Review of a nanobody against a Nif11-like precursor from Treponema primitia

The nanobody covers a mostly helical surface of the Nif11-like leader peptide family natural product precursor from Treponema primitia. Hydrophobic side chains lie there among arginines and lysines, with a short loop at one edge.

Target sequence: MAMHSAIEFIDRIRRDRSFRIAGYSVNTPEQFSAWIKAAGYNFTAGEIDDAFRVILLKAADEEAAEEIKEIRQWYTLQAQGMRS

Starting nanobody: QVQLVESGGGSVQAGGSLRLSCAASGSVSSFAVMGWFRQAPGKEREGVAALVVSTGYTYYANSVKGRFTVSLDNAKNTVYLQMNSLKPEDTALYYCAAIPKTSGGYSDDFGTMYWGQGTQVTVSA

Predicted structure:
């Protein structure tokens, strides 16, 4: 498990439209987890939470910070679709 | 109210060292991530180093890896940036930054970042 993998995943979502669109097409949290693993990323729930904040600190401006917030909201819905 | 106060900036010759300090007015345990960013005149700001408070994970920009070390002293509510082997290109205004833990409920305070006024670091050839 690695923070670096979580950071790389978020960076890939930001930079690669095809990859991001593939993530939108996933229907269940289990398929979402499998898709992340198949793409070569491996991290815990805590690691991805921390990674979003590290990347937020790195953000060059408010526009980038809003993008990171939006990606985090999307990630949470996909990964945690079973939360009430 | 959170306040962050940086100190330790100054002028050094290339190859020198400086240690920056950032004192937080509240408990650092209220933050998820603390770190440093810098901005030189006419350039975009650059995140330099970050520390995850709960785990101690550290991140560094490629430009400073192996030369800079971020650390936290919980008892003093202070985060440090040790800068070694300084280069003229490290000249910038350095800011301490902190990102709070998310509050409970559905209130979304993700995206909040506090920072101080900055401390100037000048490295001469």
């Amino acid at each position: 498990m690695a923070m670096h993998s979580a950071i790389e995943f978020i960076d890939r979502i930001r930079r690669d439209r095809s990859f991001r669109i593939a993530g939108y097409s996933v229907n269940t949290p289990e398929q979402f987890s499998a898709w992340i693993k198949a793409a070569g990323y491996n991290f815990t729930a805590g690691e991805i939470d921390d990674a979003f904040r590290v990347i937020l600190l790195k953000a060059a401006d408010e526009e980038a910070a809003e993008e990171i917030k939006e990606i985090r909201q999307w990630y949470t819905l996909q990964a945690q679709g079973m939360r009430s | 109210q959170v306040q962050l106060v940086e100190s330790g900036g100054g002028s050094v010759q290339a190859g020198g060292s400086l240690r920056l300090s950032c004192a937080a007015s509240g408990s650092v345990s209220s933050f998820a991530v603390m770190g440093w960013f810098r901005q030189a005149p006419g350039k975009e700001r650059e995140g330099v180093a970050a520390l995850v408070v709960s785990t101690g994970y550290t991140y560094y920009a490629n430009s400073v890896k192996g030369r800079f070390t971020v650390s936290l002293d919980n008892a003093k509510n202070t985060v440090y940036l040790q800068m070694n082997s300084l280069k003229p290109e490290d000249t910038a205004l350095y800011y301490c930054a902190a990102i709070p833990k998310t509050s409970g409920g559905y209130s979304d305070d993700f995206g909040t970042m506090y920072w101080g006024q900055g401390t100037q670091v000048t490295v001469s050839a």

All structures and binding changes described here are computed predictions, not experimental observations. Residues are numbered sequentially along each chain, not by an antibody scheme. Each design modifies the template, meaning the best nanobody so far, and is compared with it.

Design 1. It would seem that valine 33 to isoleucine leaves predicted affinity far lower. In the template, this CDR1 valine rests against target Arg53 and Val54, whereas the variant has no reliable bound arrangement. Isoleucine adds only one carbon, which suggests a tight fit. Val33 stays.

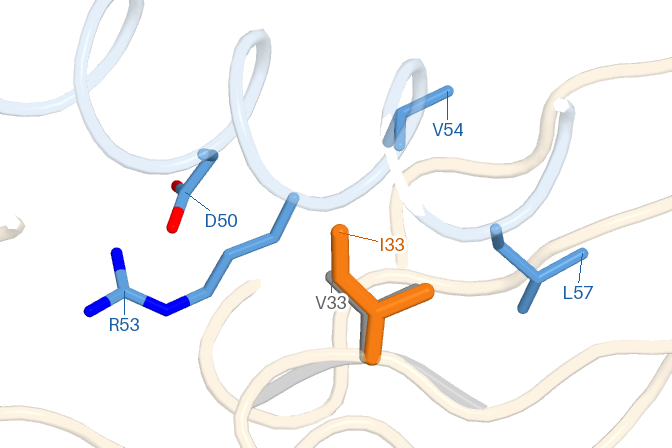
Valine 33 to isoleucine is overlaid on the template pose, with the old side chain gray, the new one orange and target Asp50, Arg53, Val54 and Leu57 blue. Throughout, dashed lines are the polar contacts of just the one model drawn; only those that persist from model to model count as bonds in the text.

Design 2. With isoleucine 99 to lysine and aspartate 108 to glutamate, both in CDR3, affinity is estimated to be far below the template's. Ile99 lies against target Arg53, Leu56 and Leu57, while Asp108 has no lasting contact. The variant cannot be placed with confidence. A positive charge beside arginine and leucines is a plausible cause, but the substitutions are not separated. Neither is kept.

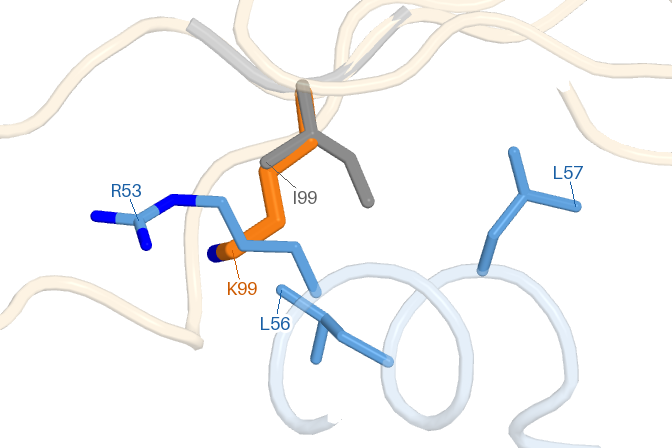
Isoleucine 99 to lysine is overlaid on the template pose beside target Arg53, Leu56 and Leu57.

Design 3. Aspartate 108 to isoleucine improves predicted affinity. Neither side chain touches the target consistently, so the effect may be indirect, perhaps through the shape of CDR3. Binder Glu44, Tyr106 and Phe110 gain contacts with target Ala60, Leu77 and Asp49 respectively, while Ile99 loses target Leu57 and Phe110 loses target Lys69. This design becomes the template.

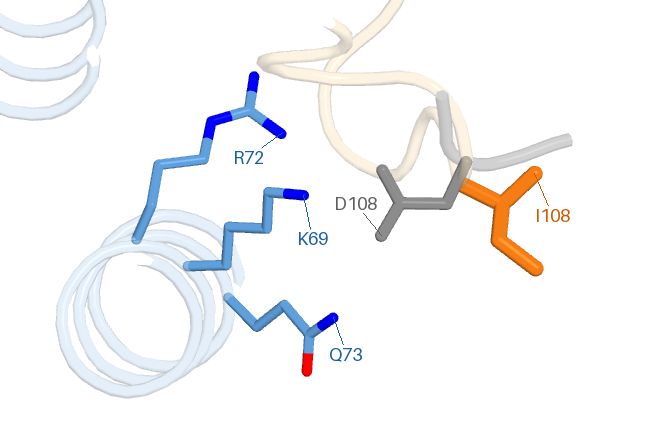
Aspartate 108 to isoleucine is shown with target Lys69, Arg72 and Gln73.

Design 4. With glycine 111 to phenylalanine and threonine 112 to tyrosine, modelled binding is greatly diminished. In the template's CDR3, Gly111 grazes target Leu56 and Lys69, and Thr112 has no regular partner on the target. No convincing complex emerges for the variant. Either ring, or the pair, might crowd the interface or distort the loop. Both are dropped.

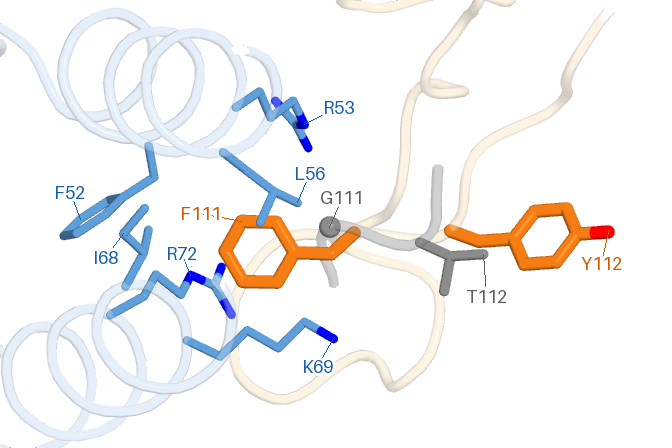
Glycine 111 to phenylalanine and threonine 112 to tyrosine appear with target Phe52, Arg53, Leu56, Ile68, Lys69 and Arg72.

Design 5. For threonine 112 to valine, the computed strength of binding shrinks sharply. Neither residue holds a target contact, but nearby Phe110 gives up target Asp49 and Arg53 and regains Lys69. Valine replaces a hydroxyl with a methyl group, so that hydroxyl may help organize the loop. Thr112 stays.

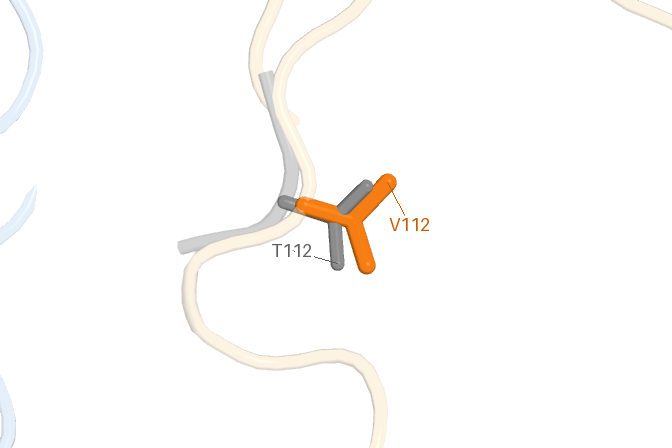
Threonine 112 to valine is shown with no target residue near enough to draw.

Design 6. The tyrosine 59 to arginine variant looks, in prediction, like a much worse binder than the template. Tyr59 in CDR2 lies against target Val54 and Lys58 and hydrogen-bonds to the lysine. With arginine, the binding mode becomes uncertain, possibly because a flat packing surface gives way to a positive charge beside that lysine. The template stands.

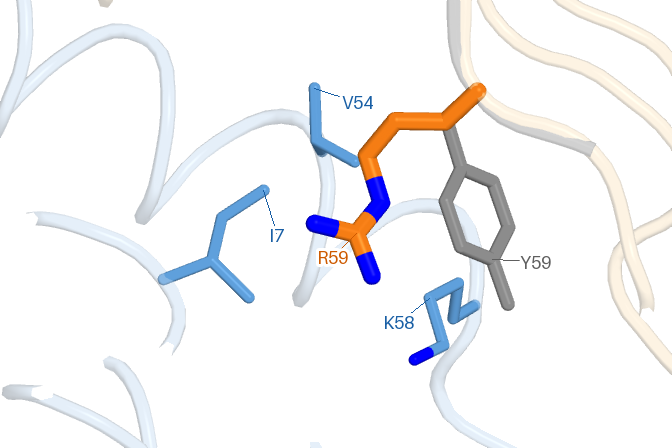
Tyrosine 59 to arginine is superimposed on the template pose near target Ile7, Val54 and Lys58.

Design 7. It would seem that tyrosine 57 to tryptophan leaves predicted affinity higher. Both rings at this CDR2 position meet target Met3 and Ile7, and the larger indole may cover that hydrophobic patch more fully. The gain comes although Tyr59 loses its hydrogen bond to target Lys58 and Tyr106 loses contact with target Thr76. Trp57 joins Ile108 in the template.

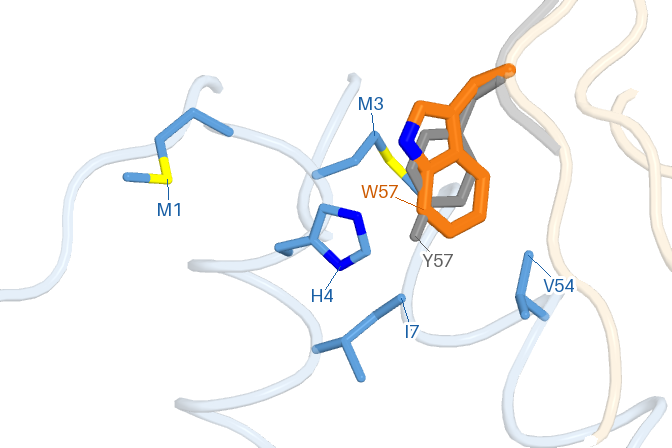
Tyrosine 57 to tryptophan is shown with target Met1, Met3, His4, Ile7 and Val54.

Design 8. The isoleucine 99 to alanine variant's affinity is estimated to be far lower than the template's. Ile99 now leans on target Arg53, and cutting it back to a methyl group leaves no dependable pose. Its hydrophobic bulk probably fills space at the interface or supports CDR3. Ile99 is retained.

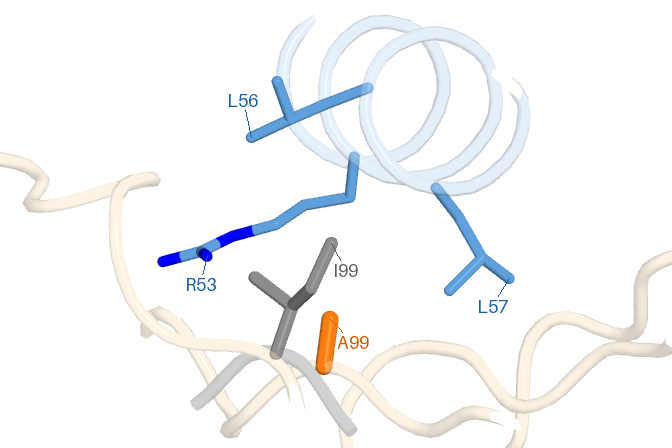
Isoleucine 99 to alanine is shown with target Arg53, Leu56 and Leu57.

Design 9. Threonine 102 to tryptophan, in CDR3, weakens predicted affinity. A hydrogen bond to target Arg53 is exchanged for packing against Asp49, Arg53 and Arg72. Binder Ile99 gains target Leu56 and Leu57, and the Pro100 backbone hydrogen-bonds to Arg53, but Phe110 loses Asp49 and Arg53. The indole may compete with Phe110 for the same surface. Thr102 stays.

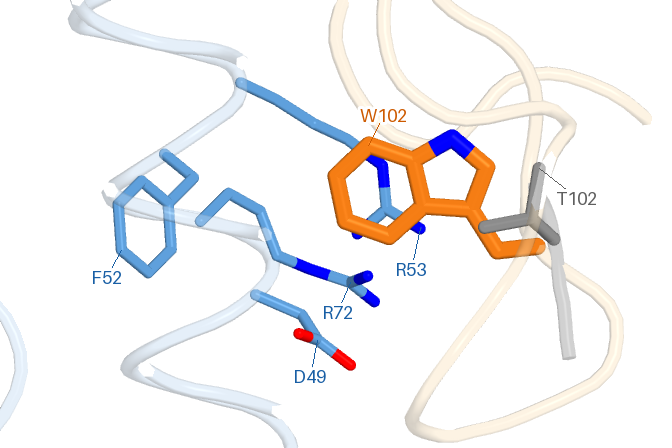
Threonine 102 to tryptophan appears with target Asp49, Phe52, Arg53 and Arg72.

Design 10. With isoleucine 99 to aspartate, modelled binding is greatly diminished. Isoleucine's partner, target Arg53, could in principle form a salt bridge with aspartate, yet the variant finds no trustworthy placement. As with alanine, the loss of nonpolar bulk may matter, and burying a carboxylate would add to the cost. The template is unchanged.

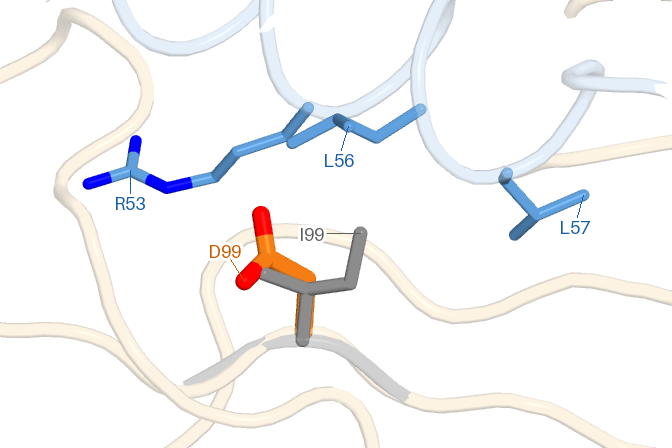
Isoleucine 99 to aspartate is overlaid on the template pose near target Arg53, Leu56 and Leu57.

Design 11. For phenylalanine 110 to leucine, the computed strength of binding shrinks markedly. The CDR3 ring spans target Asp49, Phe52, Arg53, Leu56 and Arg72, of which leucine keeps Phe52, Leu56 and Arg72. Binder Ile99 gains Leu56, but the Gly105 backbone loses its hydrogen bond to Arg72. A smaller aliphatic group apparently cannot replace the ring, which is kept.

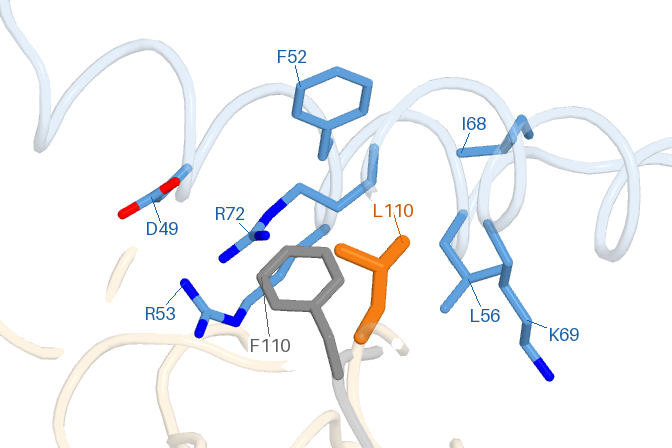
Phenylalanine 110 to leucine is shown among target Asp49, Phe52, Arg53, Leu56, Ile68, Lys69 and Arg72.

Design 12. The phenylalanine 110 to glutamine variant is predicted to be a much worse binder than the template. Of the ring's broad footprint, only a glancing touch on target Arg72 remains. New contacts from Ile99 to target Leu56 and Leu57 do not compensate. A polar amide seems poorly suited to covering target Phe52 and Leu56, and Phe110 stays.

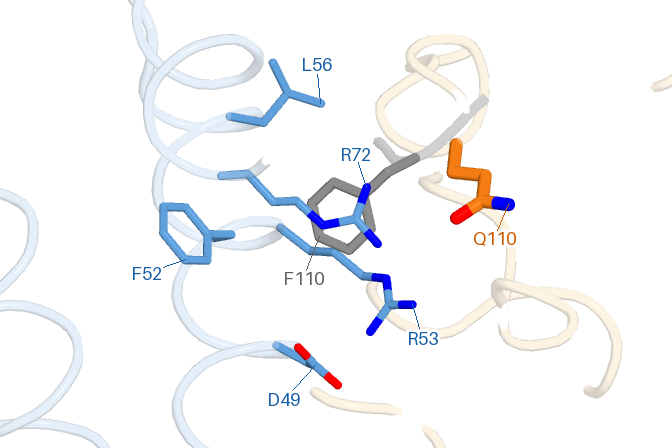
Phenylalanine 110 to glutamine appears with target Asp49, Phe52, Arg53, Leu56 and Arg72.

Design 13. It would seem that phenylalanine 31 to leucine with glycine 111 to leucine leaves predicted affinity higher. Position 31 in CDR1 has no persistent target contact before or after. Where Gly111 only brushes target Leu56 and Lys69, Leu111 sits against both, and against Phe52, Arg53 and Arg72. Binder Ala50 loses target Val54, and the hydrogen bonds from Thr102 to Arg53 and from the Gly105 backbone to Arg72 disappear. The new packing could explain the gain, but neither substitution is tested alone. Both enter the template.

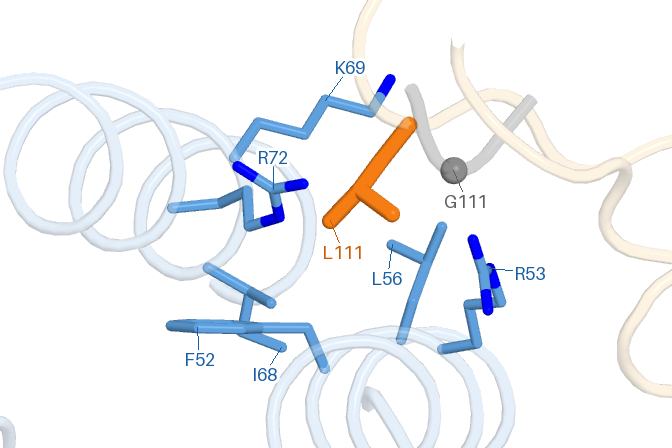
Glycine 111 to leucine is shown among target Phe52, Arg53, Leu56, Ile68, Lys69 and Arg72.

Design 14. The tyrosine 59 to phenylalanine variant's affinity is estimated to be far below the template's. Tyr59 contacts target Val54 and Lys58, and removing just its hydroxyl leaves the complex poorly defined. The contacts do not explain this, since the hydrogen bond to Lys58 is already absent. Tyr59 stays.

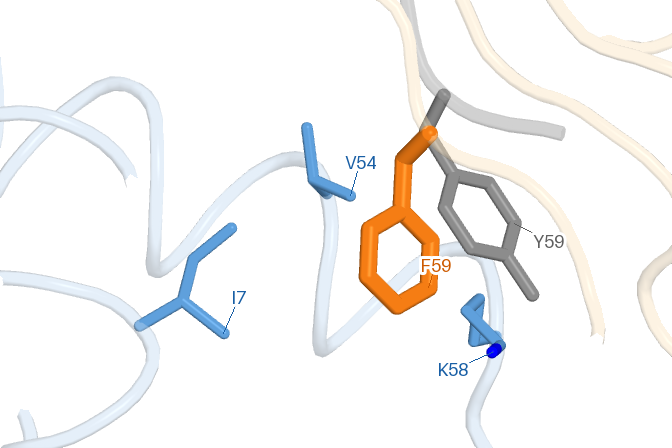
Tyrosine 59 to phenylalanine is shown with target Ile7, Val54 and Lys58.

Design 15. Tryptophan 57 to tyrosine with isoleucine 99 to aspartate severely weakens predicted affinity. In the template, Trp57 covers target Met3, Ile7 and Val54, and Ile99 meets Arg53 and Leu56. The variant has no reliable pose. Aspartate alone does similar damage in design 10, so it may suffice here. Neither substitution is kept.

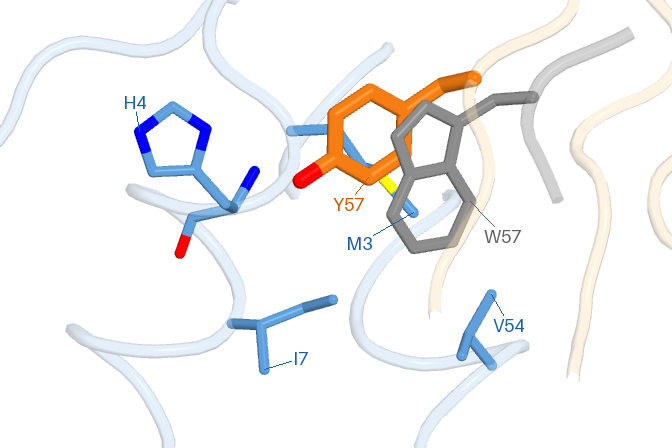
Tryptophan 57 to tyrosine appears with target Met3, His4, Ile7 and Val54.

Design 16. With glycine 35 to leucine and isoleucine 99 to threonine, modelled binding is greatly diminished. Gly35 in CDR1 lightly touches target Leu57, and Ile99 rests on Arg53 and Leu56, but the variant's position on the target is unresolved. Leucine may not fit, and threonine may be too small and polar, though their effects cannot be separated. Both are dropped.

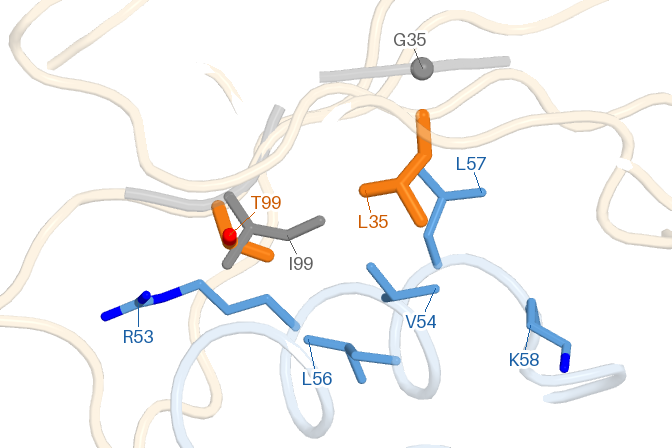
Glycine 35 to leucine and isoleucine 99 to threonine are overlaid on the template pose beside target Arg53, Val54, Leu56, Leu57 and Lys58.

Design 17. For tryptophan 57 to tyrosine alone, the computed strength of binding shrinks. Tyrosine keeps target Met3 and Ile7 but loses Val54, which binder Ala50 picks up. This agrees with design 7 and suggests that the broader ring suits the patch. Trp57 stays.

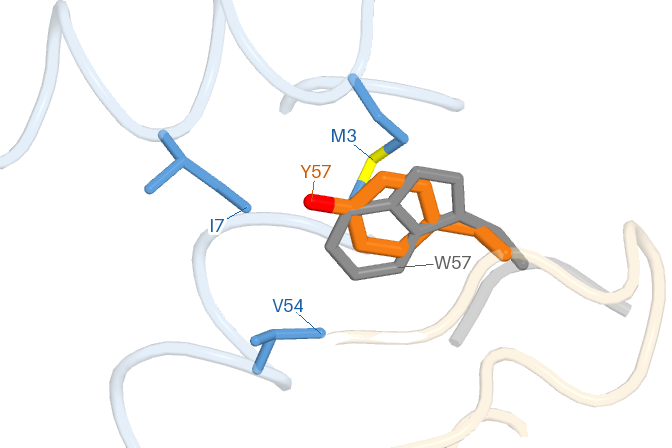
Tryptophan 57 to tyrosine is shown with target Met3, Ile7 and Val54.

Design 18. The lysine 101 to asparagine variant looks, in prediction, like neither a better nor a worse binder than the template. The CDR3 lysine skims target Arg53, whereas asparagine hydrogen-bonds to it. That bond may merely replace bonds to water. The template keeps Lys101.

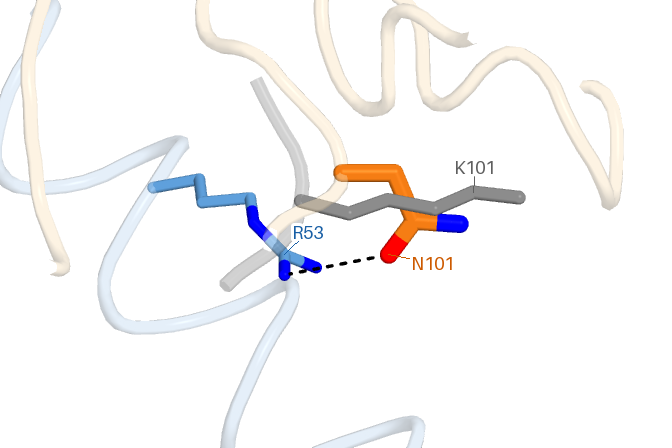
Lysine 101 to asparagine is shown beside target Arg53.

Design 19. It would seem that valine 33 to threonine leaves predicted affinity far lower. Threonine retains contact with target Arg53 but loses Val54. Its shape resembles valine's, so the likely problem is a hydroxyl where a nonpolar surface is needed. Val33 stays.

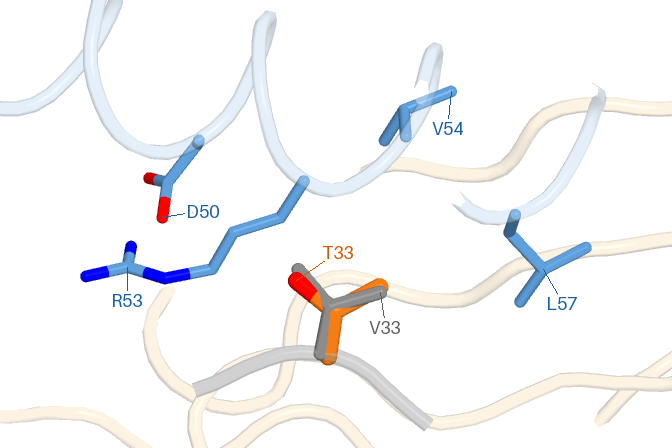
Valine 33 to threonine appears with target Asp50, Arg53, Val54 and Leu57.

The best overall is design 13, which is predicted to bind far better than the starting nanobody. It carries phenylalanine 31 to leucine, tyrosine 57 to tryptophan, aspartate 108 to isoleucine and glycine 111 to leucine.

Final nanobody: QVQLVESGGGSVQAGGSLRLSCAASGSVSSLAVMGWFRQAPGKEREGVAALVVSTGWTYYANSVKGRFTVSLDNAKNTVYLQMNSLKPEDTALYYCAAIPKTSGGYSIDFLTMYWGQGTQVTVSA

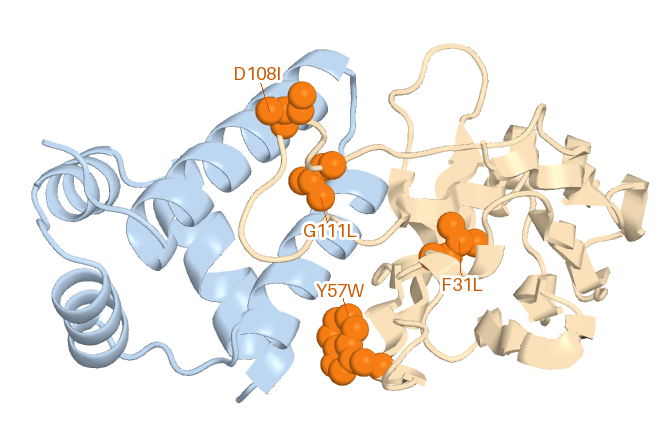
The whole final complex shows the target in pale blue, the binder in pale orange and the side chains that differ from the start as orange spheres.

The predictions favor close, largely hydrophobic packing around target Arg53, Val54, Leu56 and Leu57. On the binder, that means a small nonpolar valine at 33, isoleucine at 99, tyrosine with its hydroxyl at 59, and tryptophan at 57 reaching target Met3 and Ile7. Leu111 packs broadly, though its benefit is seen only together with Leu31. Phenylalanine is preferred at 110 in the designs with Gly111, but in the final complex it rests on target Gln73, where alternatives are untested. Ile108 and Thr112 are favored despite lacking steady contacts.

Several other contacts are never varied. Binder Ala50, Ala97 and Met113 surround target Leu57, while framework Arg45 hydrogen-bonds to the backbone of target Ala59 and forms a salt bridge with Glu62.

The predictions argue against extra bulk or polarity at binder position 33, small or charged residues at 99, and arginine or phenylalanine at 59. They also disfavor paired aromatic rings at 111 and 112. An added hydrogen bond to target Arg53 brings no clear predicted gain, so side-chain fit appears the better guide on this surface.